The target was the carrier domain-containing protein from Eubacteriales, possibly one domain of it: MEKEQIVTKLTEVIHDVLPELDEVDMHANMVNEYGVNSVSLIRLLVAAESKFDISFTDYELALSDYDSFSDIAAVIAEKLA

The starting antibody Fv, numbered sequentially along its heavy (H:) and light (L:) chains, was: VH: QVQLVQSGPEVKKPGTSMKISCKASGFSLTNYYVQWVRQARGQRLEWIGWILFRFGFDNYAQKFQERVTITRDMSTSTAYMELSSLRSEDTAVYYCAANTRPGRAFDYWGQGTLVTVSS VL: DIQMTQSPSSLSASVGDRVTITCRASQSVYNRLNWYQQKPGRAPKLLIYAASSLHSGVPSRFSGSGSGTDFTLTISSLQPEDFATYYCQQIRPSRTTFGQGTKLEIK

Modelled complex:
Amino acid sequence: MEKEQIVTKLTEVIHDVLPELDEVDMHANMVNEYGVNSVSLIRLLVAAESKFDISFTDYELALSDYDSFSDIAAVIAEKLA
Amino acid sequence: QVQLVQSGPEVKKPGTSMKISCKASGFSLTNYYVQWVRQARGQRLEWIGWILFRFGFDNYAQKFQERVTITRDMSTSTAYMELSSLRSEDTAVYYCAANTRPGRAFDYWGQGTLVTVSS
Amino acid sequence: DIQMTQSPSSLSASVGDRVTITCRASQSVYNRLNWYQQKPGRAPKLLIYAASSLHSGVPSRFSGSGSGTDFTLTISSLQPEDFATYYCQQIRPSRTTFGQGTKLEIK
Repeated sequence: MEKEQIVTKLTEVIHDVLPELDEVDMHANMVNEYGVNSVSLIRLLVAAESKFDISFTDYELALSDYDSFSDIAAVIAEKLA
Repeated sequence: QVQLVQSGPEVKKPGTSMKISCKASGFSLTNYYVQWVRQARGQRLEWIGWILFRFGFDNYAQKFQERVTITRDMSTSTAYMELSSLRSEDTAVYYCAANTRPGRAFDYWGQGTLVTVSS
Repeated sequence: DIQMTQSPSSLSASVGDRVTITCRASQSVYNRLNWYQQKPGRAPKLLIYAASSLHSGVPSRFSGSGSGTDFTLTISSLQPEDFATYYCQQIRPSRTTFGQGTKLEIK
């Protein structure tokens, strides 16, 4: 799975979990620009587990470990490799 | 011999751009993050950003986000960092480094590239 | 961003001394704390990763300890080649921060 496919599928997950968002900047700070909190992050990561057929570890569920959706995409890419 | 080899030193005028290369020799960057860090004389190490080499995902420190671009060429095992709109405070030694994930410690470092910005 | 503060900023010690350098994070970094040695004109060299794990090829006189916010690098018996500047680093998947460094000089 290539970068564009990962970004496309993750964008679908973002819109499913955060339907109020329109176009998202993958490099923007999720908390500051989009109001992502620990609850919505967990919902996003759980939805991504299903969408990509992957599993996040307990260490990968902390909001403090992610600034942008691109950070999440990179972790997804690591798990798919 | 396993190493990261960076391009040579540069002298630049304010307002211009610079681009540094970082080439892996003796190993593949495929499963690595390539990190960029700088150090001004007498100052701490300052992180600039990374690229996940195989996939091309990138991330930048907020301070640099508007002026920095990190890219890679998989065919040559080379990463690049370009910094635009240079100022005198951008004078520093620029390092590339590489890490795999867990622990994420920077296992390999390039030799450093001195960039001097002066009018 | 997570601020990393090292103590002391510099120190002088003699060959054979036990040296301790501390690093404090502004918030918990768990065990995601690395230590580097840097000599003048050279790139940093990894010593300790994951707070306490010794990197391959590093002499056993180096050790790391701590978790959460408070971390320590110890050199049990200082050697002439150990004078350098030492940096701690916290690292998250998204970004990283270095301490300001501790310069170790030999008396």

All structures and binding effects described here were computed, and none was measured.

The first step combined H:Tyr33Leu and H:Arg54Val. H:Tyr33, in CDR-H1, had packed against the target's Glu78 and hydrogen-bonded to it, while H:Arg54, in CDR-H2, only grazed the target's Ala81. One would expect this variant to bind far more weakly than the starting design, which remained the current lead. It could not be placed reliably on the target. Leucine has no hydroxyl to offer a carboxylate, making position 33 the likelier cause, although the two replacements were not separated.

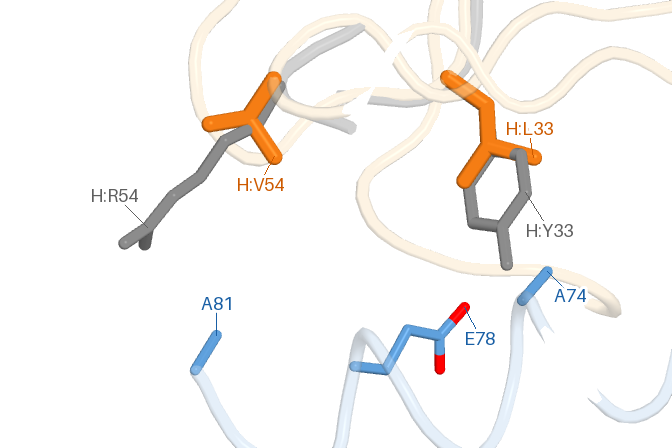
H:Tyr33Leu and H:Arg54Val near Ala74, Glu78 and Ala81, with the variant laid onto the earlier pose, old side chains in gray, new ones in orange and target residues in blue. In every panel, a dashed line is a polar contact in that particular model; the description keeps to bonds found in a majority of the models.

L:Arg95Tyr replaced a CDR-L3 arginine that lay against the target's Asp67 and formed a salt bridge with it. Once tyrosine was introduced, the binder was predicted to hold the target much more loosely, and the replacement was dropped. No dependable pose emerged. A neutral ring cannot balance the aspartate's charge, so the ion pair was probably an important anchor.

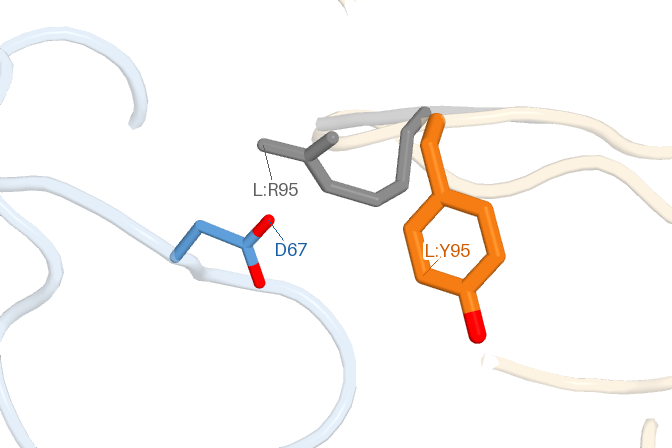
L:Arg95Tyr beside the target's Asp67.

H:Pro102Gly altered a CDR-H3 residue that had no consistent contact with the target. With glycine in place, predicted binding rose, and the variant became the current lead. The backbone at 102 now hydrogen-bonded to the target's Glu78. Proline lacks an amide hydrogen and restricts the main chain, so glycine plausibly supplied both a donor and the freedom to point it at the carboxylate.

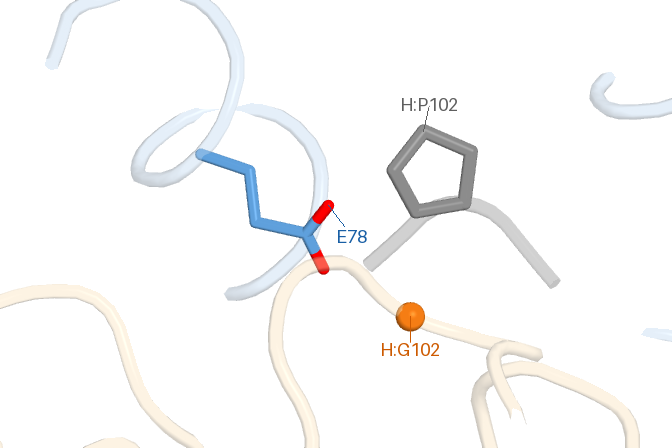
H:Pro102Gly and the target's Glu78, with the old binder laid onto the new pose.

Next came L:Arg92Lys in CDR-L3, where the arginine hydrogen-bonded to the backbone of the target's Ser64 and rested against Ser64 and Asp65. One would expect this variant to bind about as tightly as the current lead, and it was not kept. Lysine reproduced the same interactions, suggesting that nothing here depended on the guanidinium group itself.

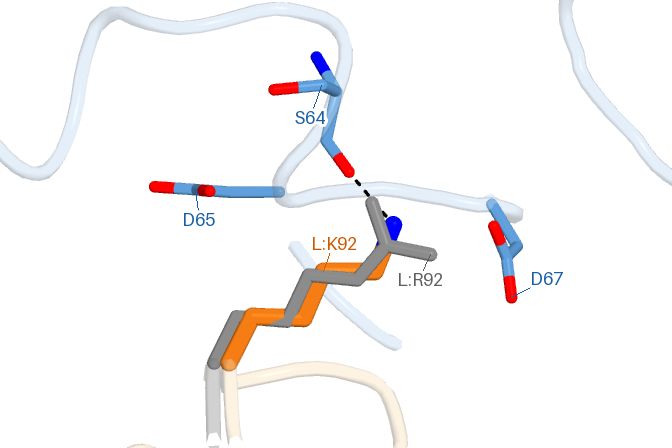
L:Arg92Lys with the target's Ser64, Asp65 and Asp67.

H:Leu52Met changed a CDR-H2 leucine that sat on the target's Ala74. After the exchange, the binder was predicted to hold the target much as before, so leucine stayed. Methionine kept Ala74 and reached along the helix to Ala77 and Glu78. The added contact brought no evident benefit, perhaps because ordering a more flexible side chain offset it.

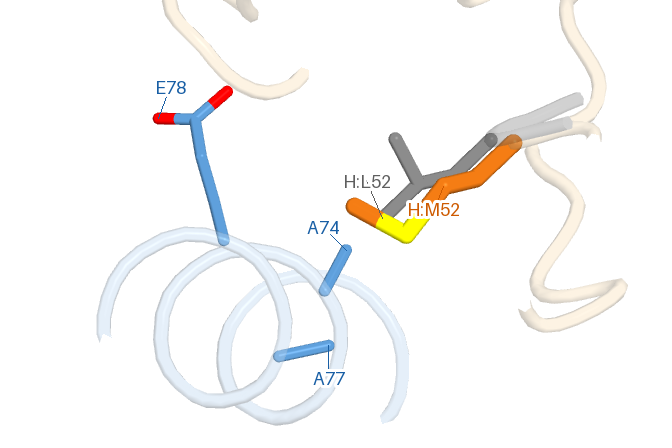
H:Leu52Met against the target's Ala74, Ala77 and Glu78.

In the same loop, H:Phe55Leu replaced a ring that covered the target's Ile6, Ala77 and Ala81. With leucine in place, predicted binding fell sharply, and the current lead stood. The model gave no trustworthy complex. Hydrophobicity alone was apparently insufficient: this patch joins two helical segments, and spanning it may take the breadth of an aromatic ring.

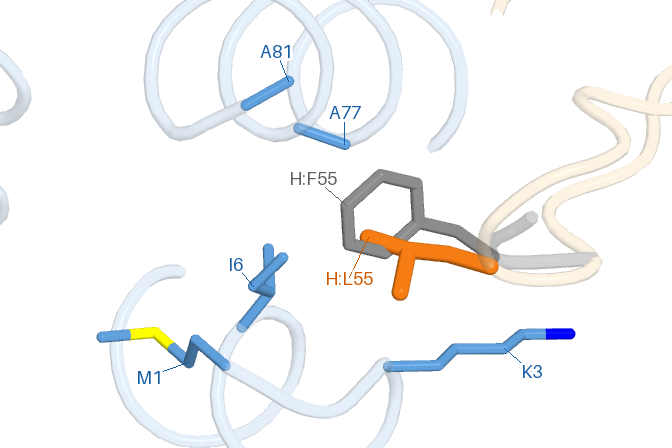
H:Phe55Leu near the target's Ile6, Ala77 and Ala81.

The following step paired L:Tyr30Arg with L:Arg92Thr. L:Tyr30, in CDR-L1, had leaned on the target's Tyr59, and L:Arg92 still contacted Ser64 and Asp65, with its hydrogen bond to the Ser64 backbone. One would expect this variant to bind more tightly than the current lead, and both replacements were carried forward. L:Arg30 kept the packing on Tyr59, hydrogen-bonded to its backbone and formed a salt bridge with Asp65, while L:Thr92 touched only Asp65. Moving a positive charge to where it paired with an aspartate may have outweighed the loss of Ser64, but neither replacement could be credited alone.

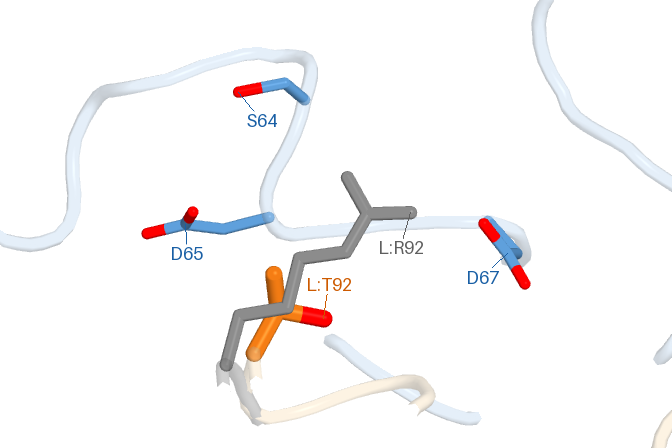
L:Arg92Thr with the target's Ser64, Asp65 and Asp67.

H:Tyr33His and L:Ser94Thr were then made together. H:Tyr33 still engaged the target's Glu78. L:Ser94 fitted against Tyr66, Asp67 and Asp71, hydrogen-bonding to Asp71 and to the backbone of Asp65 and Asp67. Once both were changed, the binder was predicted to bind far more loosely, and the pair was discarded.

Histidine retained the hydrogen bond and packing with Glu78, but threonine kept only a bond to the Asp65 backbone and contact with Asp71. Elsewhere, H:Gly102 lost its bond to Glu78, H:Leu52 shifted from Ala74 to Glu78, and H:Arg101 left Glu60 for Glu78. Threonine's extra methyl may have crowded a snug site, though the smaller ring at 33 could also have disturbed the fit.

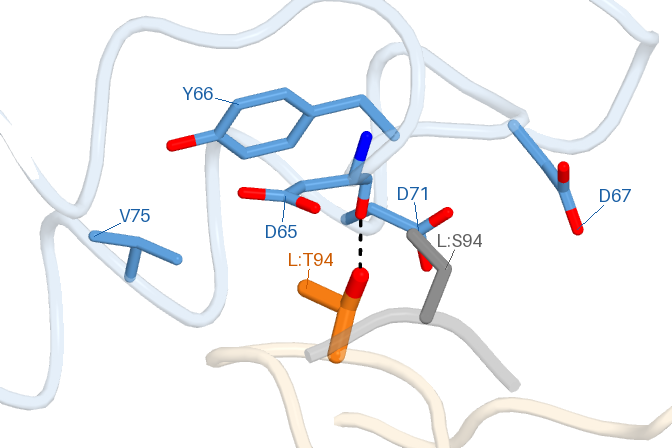
L:Ser94Thr among the target's Asp65, Tyr66, Asp67 and Asp71.

H:Asn59Gly with L:Asn31Leu replaced asparagines that hydrogen-bonded to the target's Asp71 and Tyr59, respectively. With both in place, predicted binding stayed roughly level, and neither was retained. Glycine scarcely reached Asp71, and leucine made no lasting contact. L:Arg30 also lost its bond to the Tyr59 backbone, and L:Pro93 its contact with Val75. Meanwhile H:Trp50 met Asp71, H:Tyr60 met His27, and the H:Asp58 backbone bonded to Ser70. These gains may have compensated, or the asparagine bonds may have been worth little.

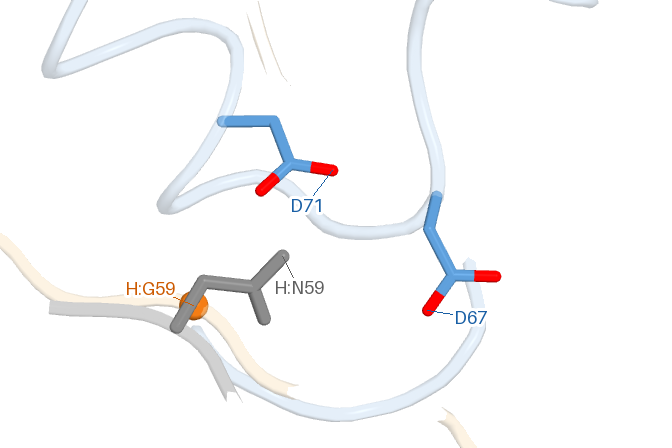
H:Asn59Gly near the target's Asp67 and Asp71.

L:Arg32Lys exchanged a CDR-L1 arginine that packed against the target's Tyr59 and paired with Asp65. One would expect the variant to bind about as tightly as the current lead, which kept its arginine. Lysine preserved both interactions and added a hydrogen bond to the Tyr59 backbone. Either long, positively charged side chain seemed to serve.

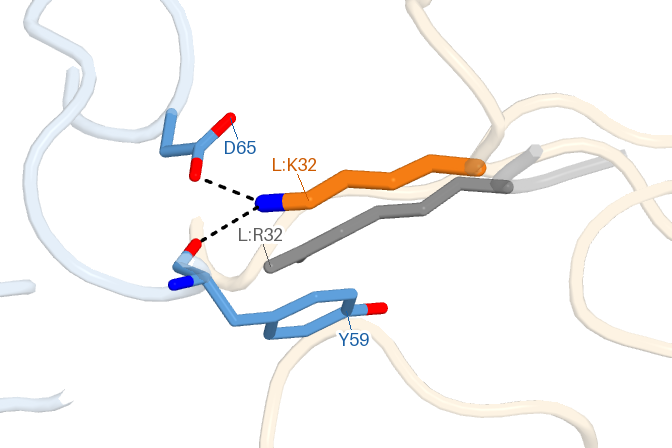
L:Arg32Lys with the target's Tyr59 and Asp65.

H:Arg101Met removed a CDR-H3 arginine that formed a salt bridge with the target's Glu60. Once methionine was introduced, the binder was predicted to bind more tightly, and this became the current lead. H:Met101 lay against Glu78 and Ala81, and H:Arg104 gained a salt bridge with Glu78. The H:Asp58 backbone also bonded to His27 and Ser70, while L:Arg30 lost its bond to the Tyr59 backbone. Nonpolar packing on the helix, with another arginine serving Glu78, was presumably worth more than the old ion pair.

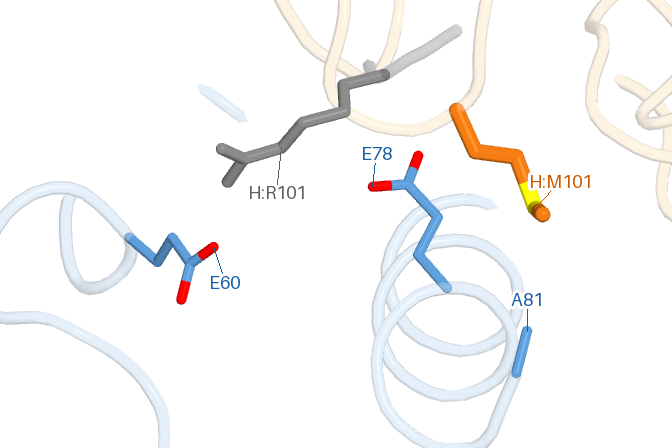
H:Arg101Met with the target's Glu60, Glu78 and Ala81.

L:Pro93Ile changed a CDR-L3 proline that touched the target's Asp65 and Val75. With isoleucine in place, predicted binding rose, and the replacement was kept. The larger side chain held those contacts and extended to Glu60 and Tyr66, probably filling the space between the target's loop and helix more completely. The gain came despite the loss of the H:Asp58 backbone bonds and of the bond from H:Asn59 to Asp71.

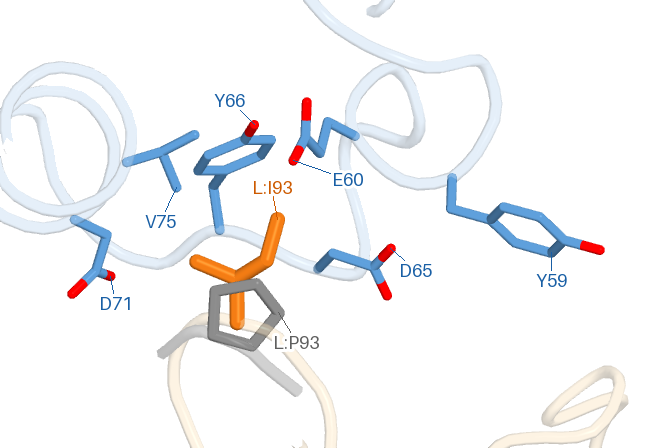
L:Pro93Ile among the target's Glu60, Asp65, Tyr66 and Val75.

H:Phe57His replaced a CDR-H2 ring nestled among the target's Lys3, Ile6, Val7, Ala73, Ala74 and Ala77. One would expect this variant to bind much more weakly than the current lead, and phenylalanine was retained. No binding mode could be assigned with confidence. Histidine is smaller and more polar, and this largely aliphatic site probably offered little to repay stripping water from its nitrogens.

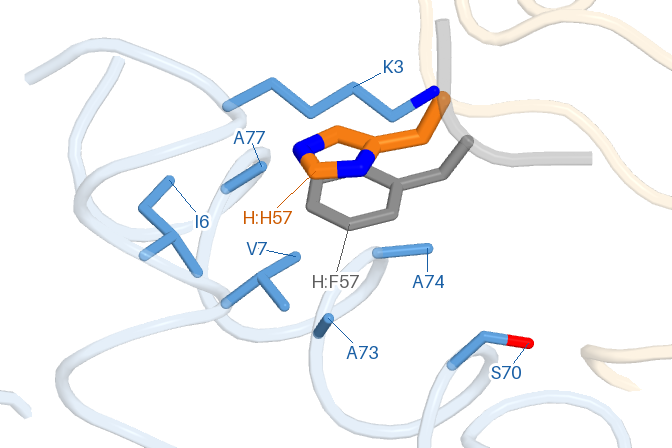
H:Phe57His near the target's Lys3, Ile6, Val7, Ala73, Ala74 and Ala77.

L:Ile93Met returned to the side chain lying against the target's Glu60, Asp65, Tyr66 and Val75. After this exchange, the binder was predicted to bind more loosely, so isoleucine stayed. Methionine touched the same residues, and the H:Asp58 backbone even regained its bond to His27, so the contacts did not explain the decline. A stiffer, branched side chain may simply have fitted at less cost.

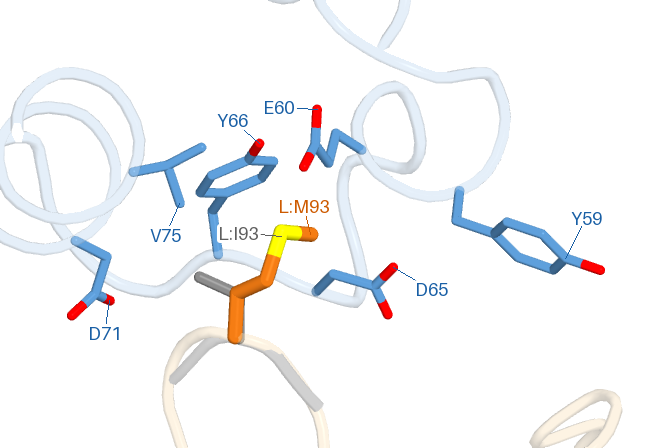
L:Ile93Met among the target's Glu60, Asp65, Tyr66 and Val75.

L:Val29Ile enlarged a CDR-L1 residue that made no regular contact with the target. With isoleucine in place, predicted binding stayed about level, and the current lead was unchanged. The new side chain did not engage the target either, as might be expected of a conservative replacement away from the binding surface.

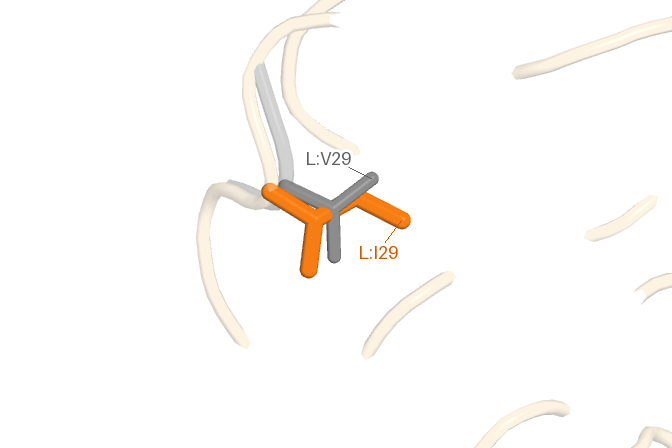
L:Val29Ile, with no target residue close enough to be drawn.

H:Asn59His changed a CDR-H2 residue that by then only brushed the target's Asp67 and Asp71. One would expect this variant to bind more tightly than the current lead, which it replaced. Histidine packed against both aspartates and hydrogen-bonded to each. Nearby, L:Ser94 regained bonds to Asp71 and the Asp67 backbone, and L:Ile93 formed a main-chain bond with Asp65, although H:Asp58 lost its bond to His27. The imidazole probably bridged the carboxylates in a way that neither asparagine nor glycine could, and may have steadied CDR-L3.

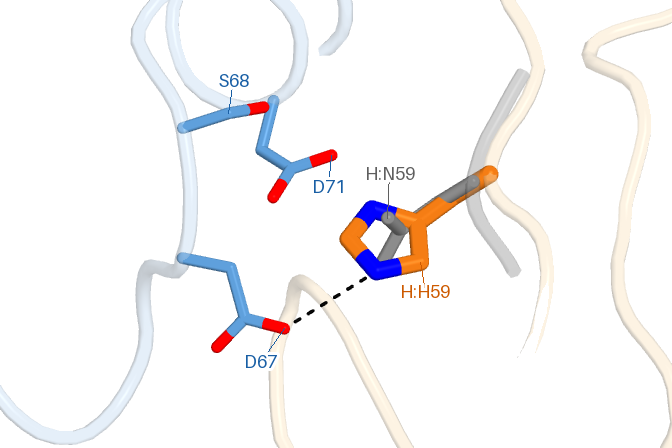
H:Asn59His with the target's Asp67, Ser68 and Asp71.

H:Phe55Tyr added a hydroxyl to the ring covering the target's Ile6, Ala77 and Ala81. Once tyrosine was introduced, the binder was predicted to bind much as before, and phenylalanine stayed. Tyrosine kept Ile6 and Ala77 but no longer touched Ala81. Taken with the leucine result, this suggested that the aromatic ring mattered and the hydroxyl was merely tolerated.

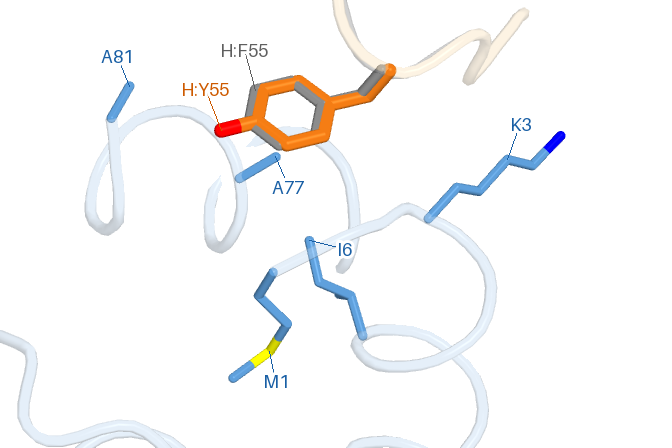
H:Phe55Tyr near the target's Ile6, Ala77 and Ala81.

The best design overall carried H:Asn59His, H:Arg101Met, H:Pro102Gly, L:Tyr30Arg, L:Arg92Thr and L:Pro93Ile. It was predicted to bind far better than the start, through a confidently modelled interface, and its sequence was: VH: QVQLVQSGPEVKKPGTSMKISCKASGFSLTNYYVQWVRQARGQRLEWIGWILFRFGFDHYAQKFQERVTITRDMSTSTAYMELSSLRSEDTAVYYCAANTMGGRAFDYWGQGTLVTVSS VL: DIQMTQSPSSLSASVGDRVTITCRASQSVRNRLNWYQQKPGRAPKLLIYAASSLHSGVPSRFSGSGSGTDFTLTISSLQPEDFATYYCQQITISRTTFGQGTKLEIK

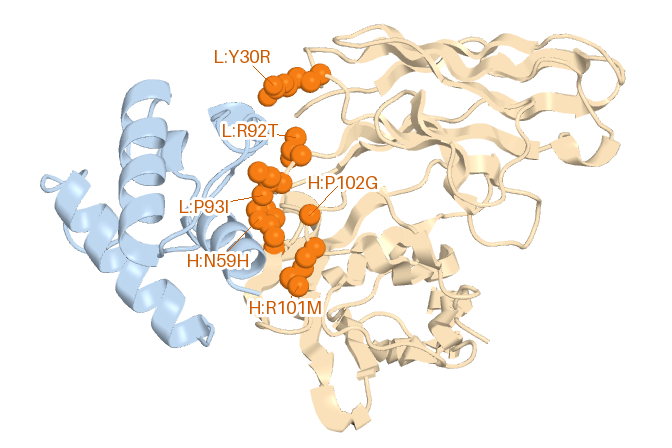
The whole final complex, with the target in pale blue, the binder in pale orange and side chains that differ from the start as orange spheres.

On the target's helical face, around Ile6, Val7, Ala73, Ala74, Ala77 and Ala81, the predictions favored aromatic cover: phenylalanine at H:57 and phenylalanine or tyrosine at H:55, beside H:Trp50 and leucine or methionine at H:52. At Glu78 they favored donors and packing together, from H:Tyr33, the H:Gly102 backbone, H:Met101 and H:Arg104.

Along the target's acidic loop, they favored positive charges and well-placed hydrogen bonds: L:Arg95 for Asp67, arginine or lysine at L:32 for Asp65, and H:His59 across Asp67 and Asp71. L:Arg30 on Tyr59 helped only as tested, together with L:Thr92. Isoleucine at L:93 was preferred to proline or methionine against Tyr66 and Val75, with the small L:Ser94 bonding to the target's main chain.

The predictions argued against leucine at H:55, histidine at H:57 and trading the charge at L:95 for tyrosine. They also advised caution at H:33 and L:94, although those replacements were tested only in pairs. Additional contacts did not reliably improve predicted binding, and a salt bridge could be given up, as at H:101, where a nonpolar side chain found a better seat.